Minibinder substitutions against an Acinetobacter HxlR family transcriptional regulator

Target sequence: MKWIEATEQNCPIAQSLAIFGDRWTLLIIRNAFTGMRKFEHFQKSLGVTRHVLAERLSRLVEQGILEKQPYIDRQQRFEYVLTEKGRELLPILMAMVEWGVKWTEADPPNFNQLMG

Starting binder, 71 residues: SARERLKKYIRKLKRGIKQNLKDKAEIKADLKNLPDEAIDERAELEAELEFTITYIAWLKEKAAEGEAELQ

Computed backbone of the complex, before any changes:
């Protein structure tokens, strides 16, 4: 369907959804805004499988939303830090918070880390 | 009703403000107790504090907008 595909390629909403339009990606970004950086912290907080989380984090790095940094050389641990491109997603997250507080049962999120 | 939903929205925002003010105080206390050598931990807490301050301001702005709409 060439016409449909061309339309989606020219739609910034569709292009954005290709990056973060799944169940997990915006929740990962939400947690990154709170200062969360470590793989195991994302996994524990979200309850997502290791495979799914690794794939999502890899995609966010490829898209330039997160930057992957080594943390402990001996164990090859990595940290994931928001880039400037990633930080520009904040208004989208806040719009979702506003809509969600208004139209669902959810309260405004508490962004504080449990380990803080 | 739309008016009751707006009142509930405002109450939820105010609960969020109260909780995030507690979080801000906890982060400040953690920063005060952090050794000077804990550079990475300090940077993480400072980023969290900055975000929390900005978020509280945003929540207050939305609550004020809701209050004005009730008029």
């Amino acid at each position: 369907m060439k016409w449909i595909e061309a339309t989606e390629q020219n739609c910034p909403i569709a292009q954005s959804l290709a990056i973060f339009g799944d169940r997990w990606t915006l929740l990962i970004i939400r947690n990154a805004f709170t200062g969360m950086r470590k793989f195991e912290h994302f996994q524990k907080s979200l309850g997502v499988t290791r495979h799914v989380l690794a794939e999502r984090l890899s995609r966010l790095v490829e898209q330039g939303i997160l930057e992957k940094q080594p943390y402990i050389d001996r164990q090859q641990r990595f940290e994931y830090v928001l880039t400037e491109k990633g930080r520009e997603l904040l208004p989208i997250l806040m719009a979702m918070v506003e809509w969600g507080v208004k139209w669902t049962e959810a309260d405004p999120p508490n962004f504080n880390q449990l380990m803080g | 009703s739309a008016r009751e939903r707006l009142k509930k929205y405002i109450r939820k925002l105010k609960r969020g403000i109260k909780q995030n003010l507690k979080d801000k105080a906890e982060i400040k206390a953690d920063l005060k107790n952090l050794p000077d050598e804990a550079i990475d931990e300090r940077a993480e807490l400072e980023a969290e504090l900055e975000f929390t301050i900005t978020y509280i301001a945003w929540l207050k702005e939305k609550a004020a907008e809701g209050e004005a709409e009730l008029q």

At the starting site, binder helix 1 lay along the target from Val101 to Asn112, where a helix ran into a loop. Helix 2 covered a nonpolar patch that included target Phe33, Met94, Val97, Pro109 and Phe111. All structures and binding effects here were computed, not measured. Below, target residues are marked as such, and all others belong to the binder.

1. D40S and E48N replaced two acids in helix 2. Asp40 had no stable partner, and Glu48 only grazed target Thr34, Phe111 and Asn112. Predicted binding rose sharply over the start, making this mutant the current lead. Ser40 hydrogen-bonded to target Glu79 and, through backbone, Asp73. Asn48 rested on target Thr34 and hydrogen-bonded to target Asn112, while Ile39 met target Ile72. Neutral polar groups may have suited these spots better than acids, though neither substitution was tested alone.

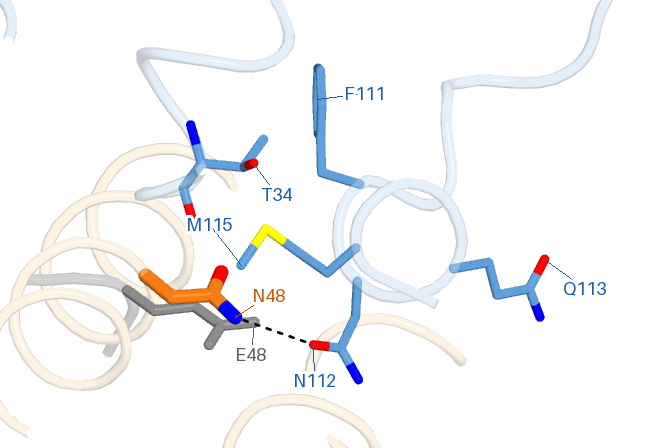
E48N, with the old side chain gray, the new one orange, and target residues including Thr34, Phe111 and Asn112 blue. Throughout, dashed lines are the polar contacts of just the one model drawn; the text counts only contacts that most of the models share.

2. I39K and N48D changed the residues touching target Ile72 and target Thr34 and Asn112, respectively. The mutant was modelled as a looser binder than the current lead. Both positions kept their packing, but Asp48 lacked the hydrogen bond to target Asn112. Losing the amide may have mattered, as may placing a charge against target Ile72.

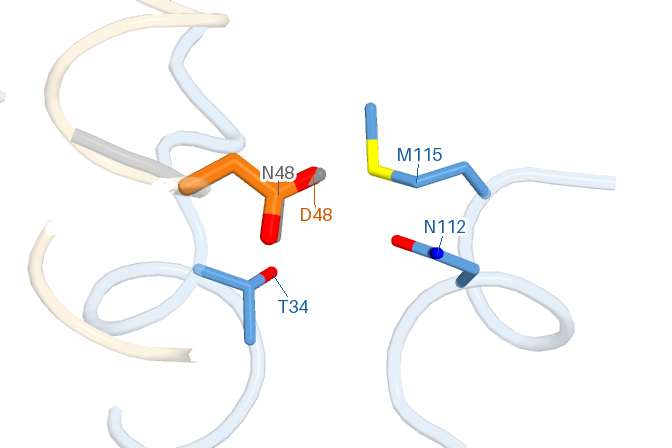
N48D beside target Thr34, Asn112 and Met115.

3. N48S and F51L altered the same asparagine and the ring lying on target Phe33, Thr34 and Phe111. Computed binding was greatly weakened relative to the current lead. Ser48 hardly reached target Thr34, and Leu51 retained only target Phe33. Shrinking two neighbors together probably left this patch poorly covered.

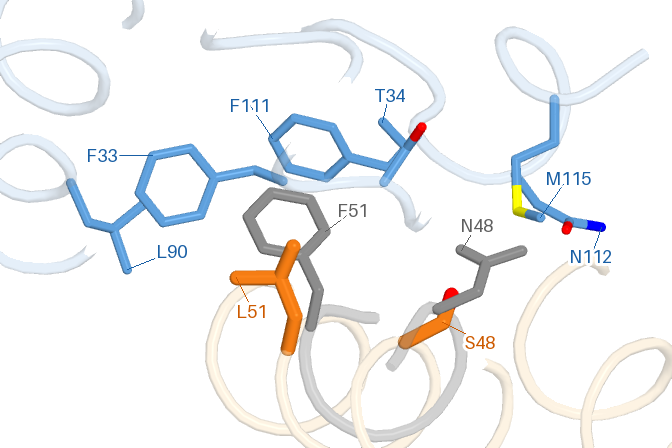
F51L and N48S with target Phe33, Thr34, Phe111 and Asn112.

4. I27T changed a helix 1 residue that brushed target Asn112, and W58F a helix 2 ring on target Met94, Val97 and Glu98. According to the prediction, the pair held the target better, and the mutant became the current lead. Thr27 stayed marginal, while Phe58 kept target Met94 and Val97. Phe51 gained target Leu90, and Asn48 traded packing on target Thr34 for a hydrogen bond to its backbone. The smaller ring may have let helix 2 settle differently.

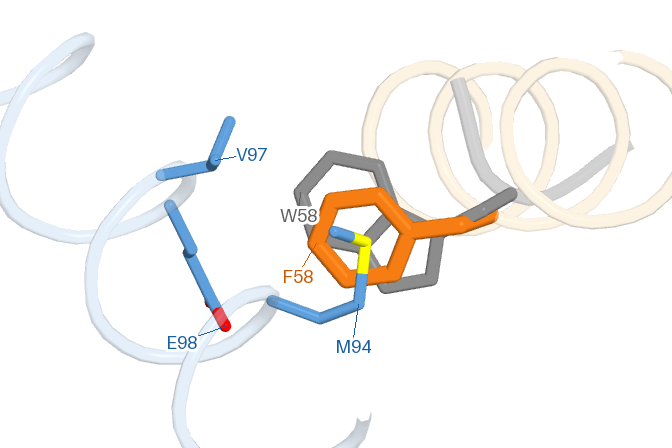
W58F against target Met94, Val97 and Glu98.

5. E37F replaced a loop residue that skimmed target Asp73, and L59K a helix 2 leucine seated on target Pro108. In the structural model, binding fell far below that of the current lead. Phe37 remained peripheral, Lys59 scarcely met the proline, and Phe58 lost target Val97. Exchanging a nonpolar contact for a charge was the likelier cause.

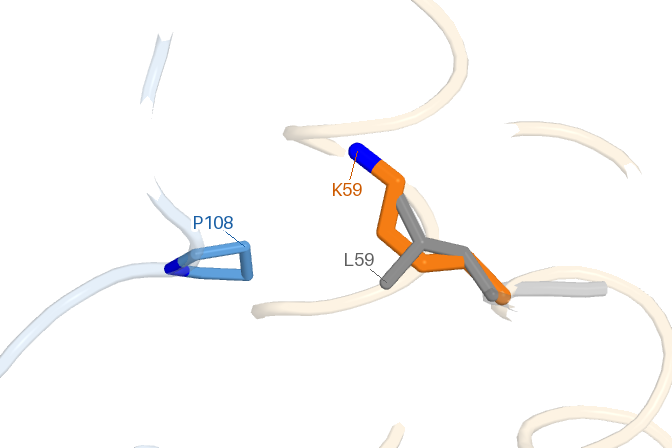
L59K next to target Pro108.

6. D23S changed a helix 1 residue against target Asn112, and E41Y a helix 2 acid that lay near target Asp73 and formed a salt bridge with target Arg74. Predicted binding was roughly flat, so the current lead stayed. Ser23 and Tyr41 hydrogen-bonded to target Asn110 and Gln113, respectively. These gains perhaps offset losing the salt bridge and the bond from Asn48 to target Asn112.

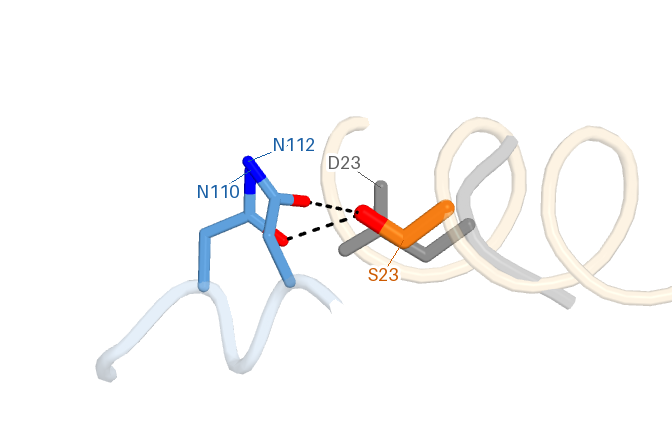
D23S with target Asn110 and Asn112.

7. E44W and A47L added bulk to helix 2. Glu44 had lain on target Arg37, paired with target Lys38 and sat near target Glu79, while Ala47 grazed target Phe33, Gly35 and Arg37. The mutant was predicted to bind far more loosely than the current lead. Both new side chains contacted target Gly35, and Trp44 reached target Met115, but the salt bridge and the hydrogen bond from Ser40 to target Lys38 disappeared. Crowding or lost polar contacts could have been responsible.

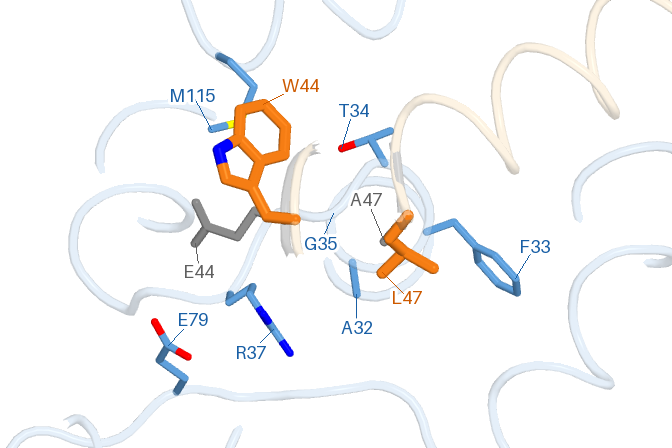
E44W and A47L near target Phe33, Gly35, Arg37 and Met115.

8. T27I restored isoleucine at the fringe of target Asn112, and F58I removed the ring from target Met94 and Val97. Computed binding was much weakened relative to the current lead. Ile27 stayed marginal, Ile58 reached only target Met94, and Asn48 lost its bond to the target Thr34 backbone. A short, branched side chain probably covered this target helix less well.

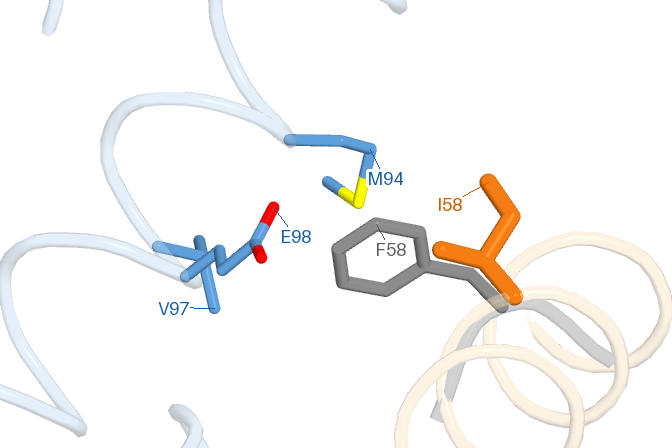
F58I against target Met94, Val97 and Glu98.

9. L13K changed a helix 1 leucine lightly touching target Val101 and Pro108, and L59I the leucine resting on that proline. The prediction made this mutant far worse than the current lead at holding the target. Lys13 formed a salt bridge with target Glu98, but Ile59 had no lasting contact, and Glu44 lost its bridge to target Lys38. The new charge pair apparently could not repay these losses.

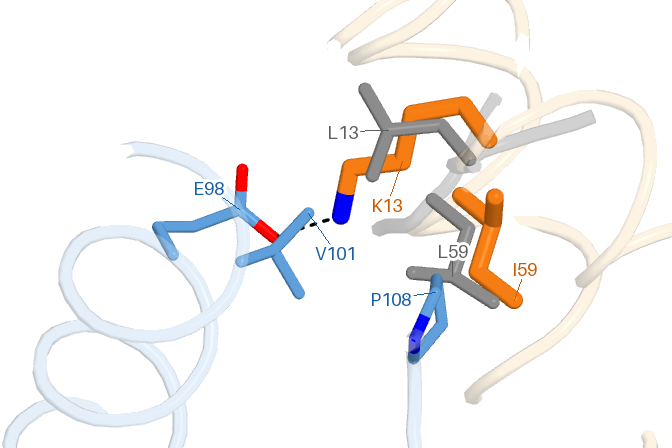
L13K and L59I with target Glu98, Val101 and Pro108.

10. D23N neutralized the residue against target Asn112. Y55M replaced a helix 2 tyrosine that covered target Met94, Pro109 and Phe111 and hydrogen-bonded to the proline's backbone. According to the model, binding increased, and this mutant became the current lead. Asn23 kept its partner, Met55 lay on target Met94, Val97 and Pro109, and Asn20 now bonded to the proline's backbone. Flexible nonpolar packing, removal of a charge, or both may have helped.

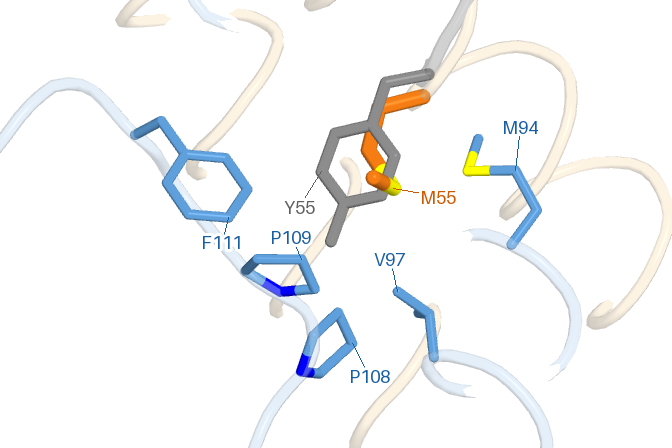
Y55M among target Met94, Val97, Pro109 and Phe111.

11. K12H replaced a helix 1 lysine hydrogen-bonded to the backbone of target Val101, Thr104 and Ala106, and N48M an amide bonded to that of target Thr34. Predicted binding dropped steeply from the current lead. The binder shifted, with His12 against target Pro109, Asn110 and Phe111 and Met48 against target Met115. Losing backbone anchors on both helices plausibly let it slide.

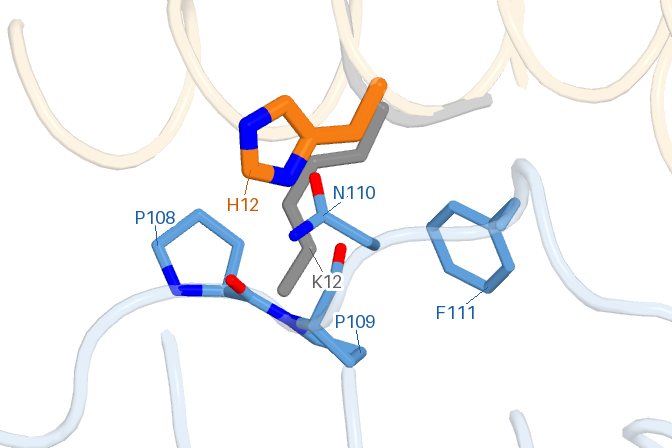
K12H near target Pro109, Asn110 and Phe111, with the old binder laid onto the new pose.

12. L13S and F51Q made two nonpolar positions polar. Leu13 had rested on target Val101, and Phe51 on target Phe33, Thr34, Leu90 and Phe111. The result was a far looser predicted binder than the current lead. Ser13 merely brushed target Pro108, and Gln51 kept only the two target phenylalanines. Poorer hydrophobic burial was the likely cost.

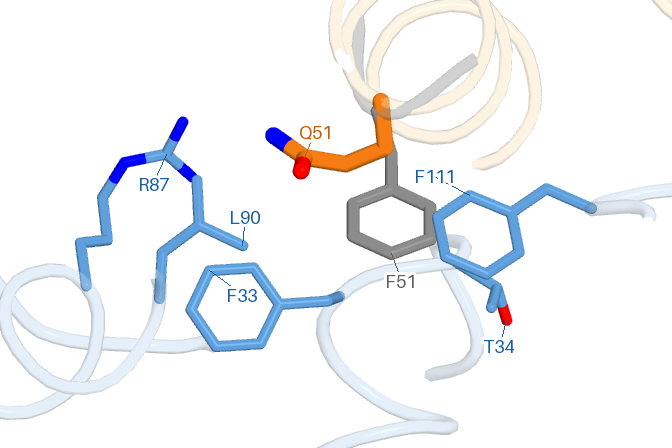
F51Q among target Phe33, Thr34, Leu90 and Phe111.

13. K12E reversed the charge of the lysine bonded to the target backbone, and Q19T shortened a helix 1 residue lying on target Asn110. Computed binding was severely weakened relative to the current lead. The binder could not be placed reliably, so no new contacts could be read. Glutamate cannot donate hydrogen bonds to backbone carbonyls, which offered one explanation.

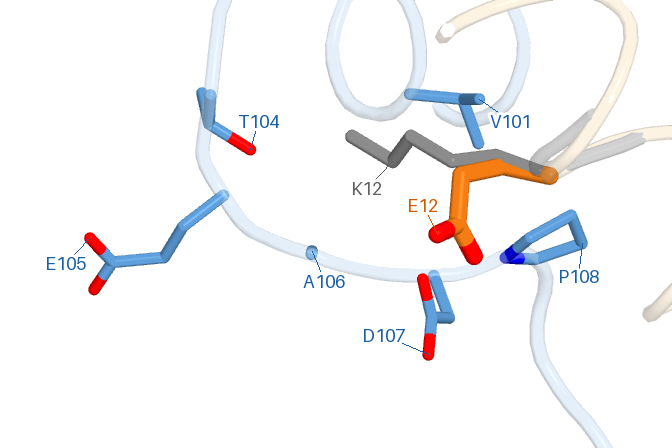
K12E near target Val101, Thr104 and Ala106, with the mutant laid onto the earlier design's pose.

14. E37N and E44Q turned acids into amides. Glu37 had skimmed target Asp73, while Glu44 lay on target Gly35 and Arg37 and paired with target Lys38. The mutant was predicted to hold the target about as well as the current lead, which was retained. Asn37 had no stable partner, Gln44 kept the packing, and Leu45 gained target Gln113. Relief of repulsion from target Glu79 may have balanced the lost salt bridge.

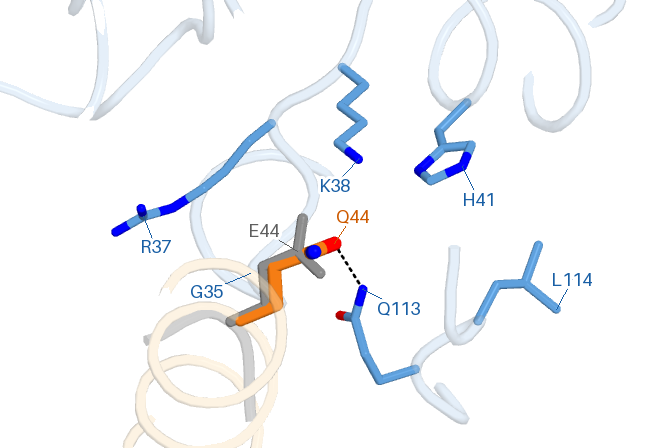
E44Q beside target Gly35, Arg37 and Lys38.

15. I39M changed the residue on target Ile72, and A47L enlarged the alanine just touching target Phe33 and Gly35. Modelled binding decreased from that of the current lead. Met39 made no consistent contact, and Leu47 pressed on target Gly35. Either lost packing or crowding near the glycine could have accounted for it.

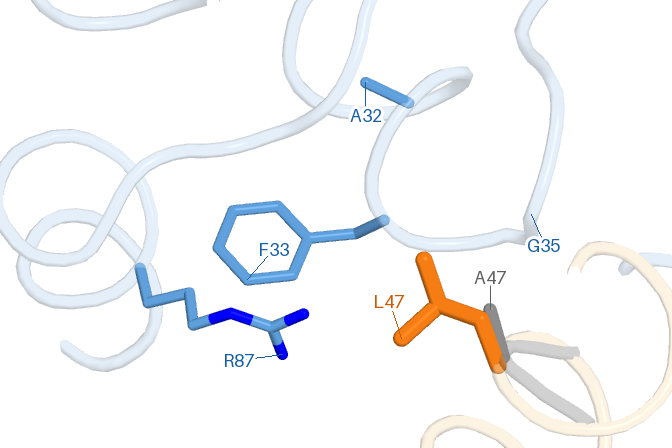
A47L near target Ala32, Phe33 and Gly35.

16. E26Q altered a helix 1 acid hydrogen-bonded to target Asn112, and F51I the ring on target Phe33, Thr34, Leu90 and Phe111. Predicted binding was about level with the current lead, and neither substitution was kept. Gln26 lost the bond, while Ile51 retained all those partners except target Thr34. Nonpolar coverage therefore seemed more important here than aromaticity.

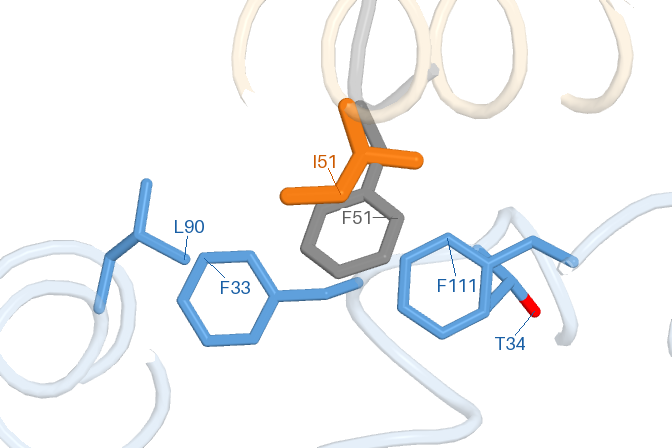
F51I among target Phe33, Thr34, Leu90 and Phe111.

17. Y9R replaced a helix 1 tyrosine on target Val101 and Lys102, and F51S removed the ring from the patch around target Phe33. This mutant was computed to bind more loosely than the current lead. Arg9 placed a positive charge beside target Lys102, and Ser51 touched target Phe111 and hydrogen-bonded to the target Phe33 backbone. Asn20 and Asn23 also gained bonds to target backbone, but repulsion and lost packing probably outweighed them.

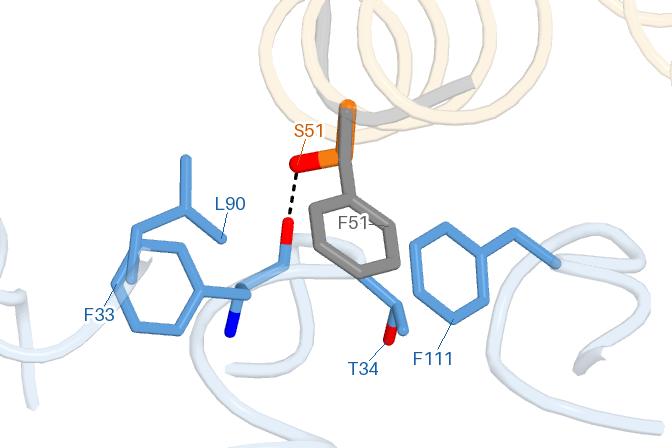
F51S with target Phe33, Thr34, Leu90 and Phe111.

18. K12N shortened the lysine bonded to target Val101, Thr104 and Ala106, and A47L again enlarged the alanine near target Gly35. Predicted binding was greatly weakened relative to the current lead. Asn12 only grazed target Val101 and Pro108, Leu47 met target Gly35, and Ile39 left target Ile72. Asparagine was probably too short to replace lysine, though Leu47 may have contributed.

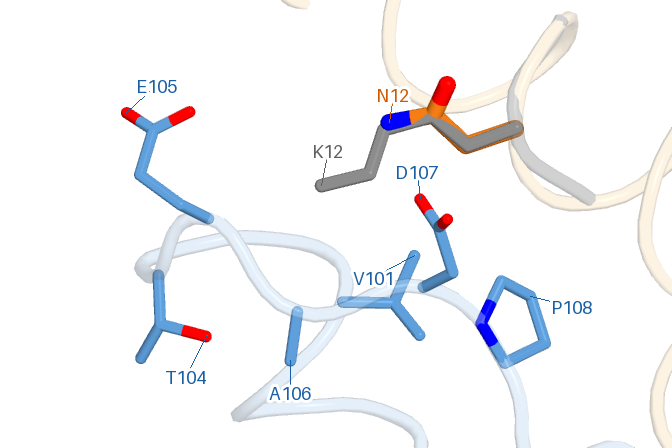
K12N near target Val101, Thr104, Ala106 and Pro108.

19. L13E and N23I changed the residues resting on target Val101 and Asn112, respectively. According to the prediction, the mutant held the target far less well than the current lead. Ile23 spread across target Asn110, Phe111 and Asn112, but Glu13 only brushed target Pro108. Gln19 lost target Asn110, and Phe51 lost target Leu90 and Phe111. An acid in nonpolar surroundings, or displacement of neighbors by Ile23, may have been the cause.

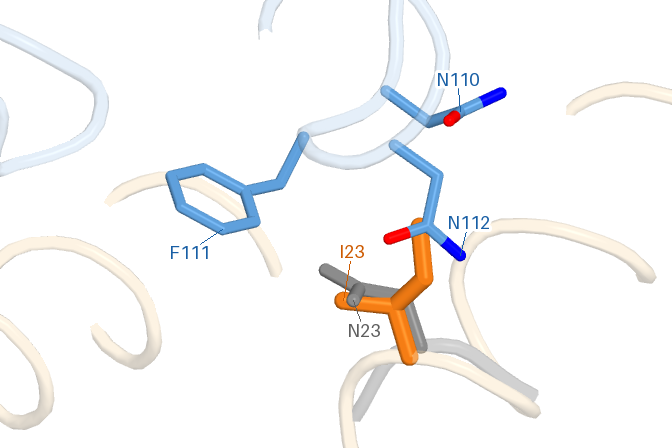
N23I against target Asn110, Phe111 and Asn112.

The best design overall was mutant 10, which carried D23N, I27T, D40S, E48N, Y55M and W58F. It was predicted to bind far better than the start, with a confidently modelled interface.

Final sequence: SARERLKKYIRKLKRGIKQNLKNKAETKADLKNLPDEAISERAELEANLEFTITMIAFLKEKAAEGEAELQ

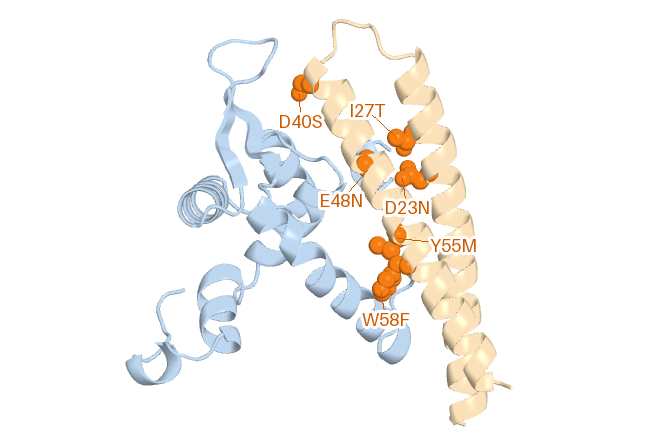
The final complex, with the target pale blue, the binder pale orange, and side chains that differ from the start as orange spheres.

Because substitutions came in pairs, preferences at single positions remained inferences. On helix 1, the predictions favored Lys12 reaching the backbone of target Val101, Thr104 and Ala106, with Tyr9 and Leu13 against target Val101. On helix 2, they favored nonpolar coverage: Ile39 on target Ile72, phenylalanine or isoleucine at 51 across target Phe33, Leu90 and Phe111, Met55 and Phe58 around target Met94, and Leu59 on target Pro108. Neutral polar residues suited the rim, with Ser40 near target Glu79, Asn48 at the target Thr34 backbone and Asn23 by target Asn112, while glutamine was tolerated at 26 and 44. The predictions disfavored designs that replaced Lys12, Asn48 or Leu59, made position 13 or 51 polar, removed the ring at 58, put arginine at 9, or placed leucine at 47 against target Gly35.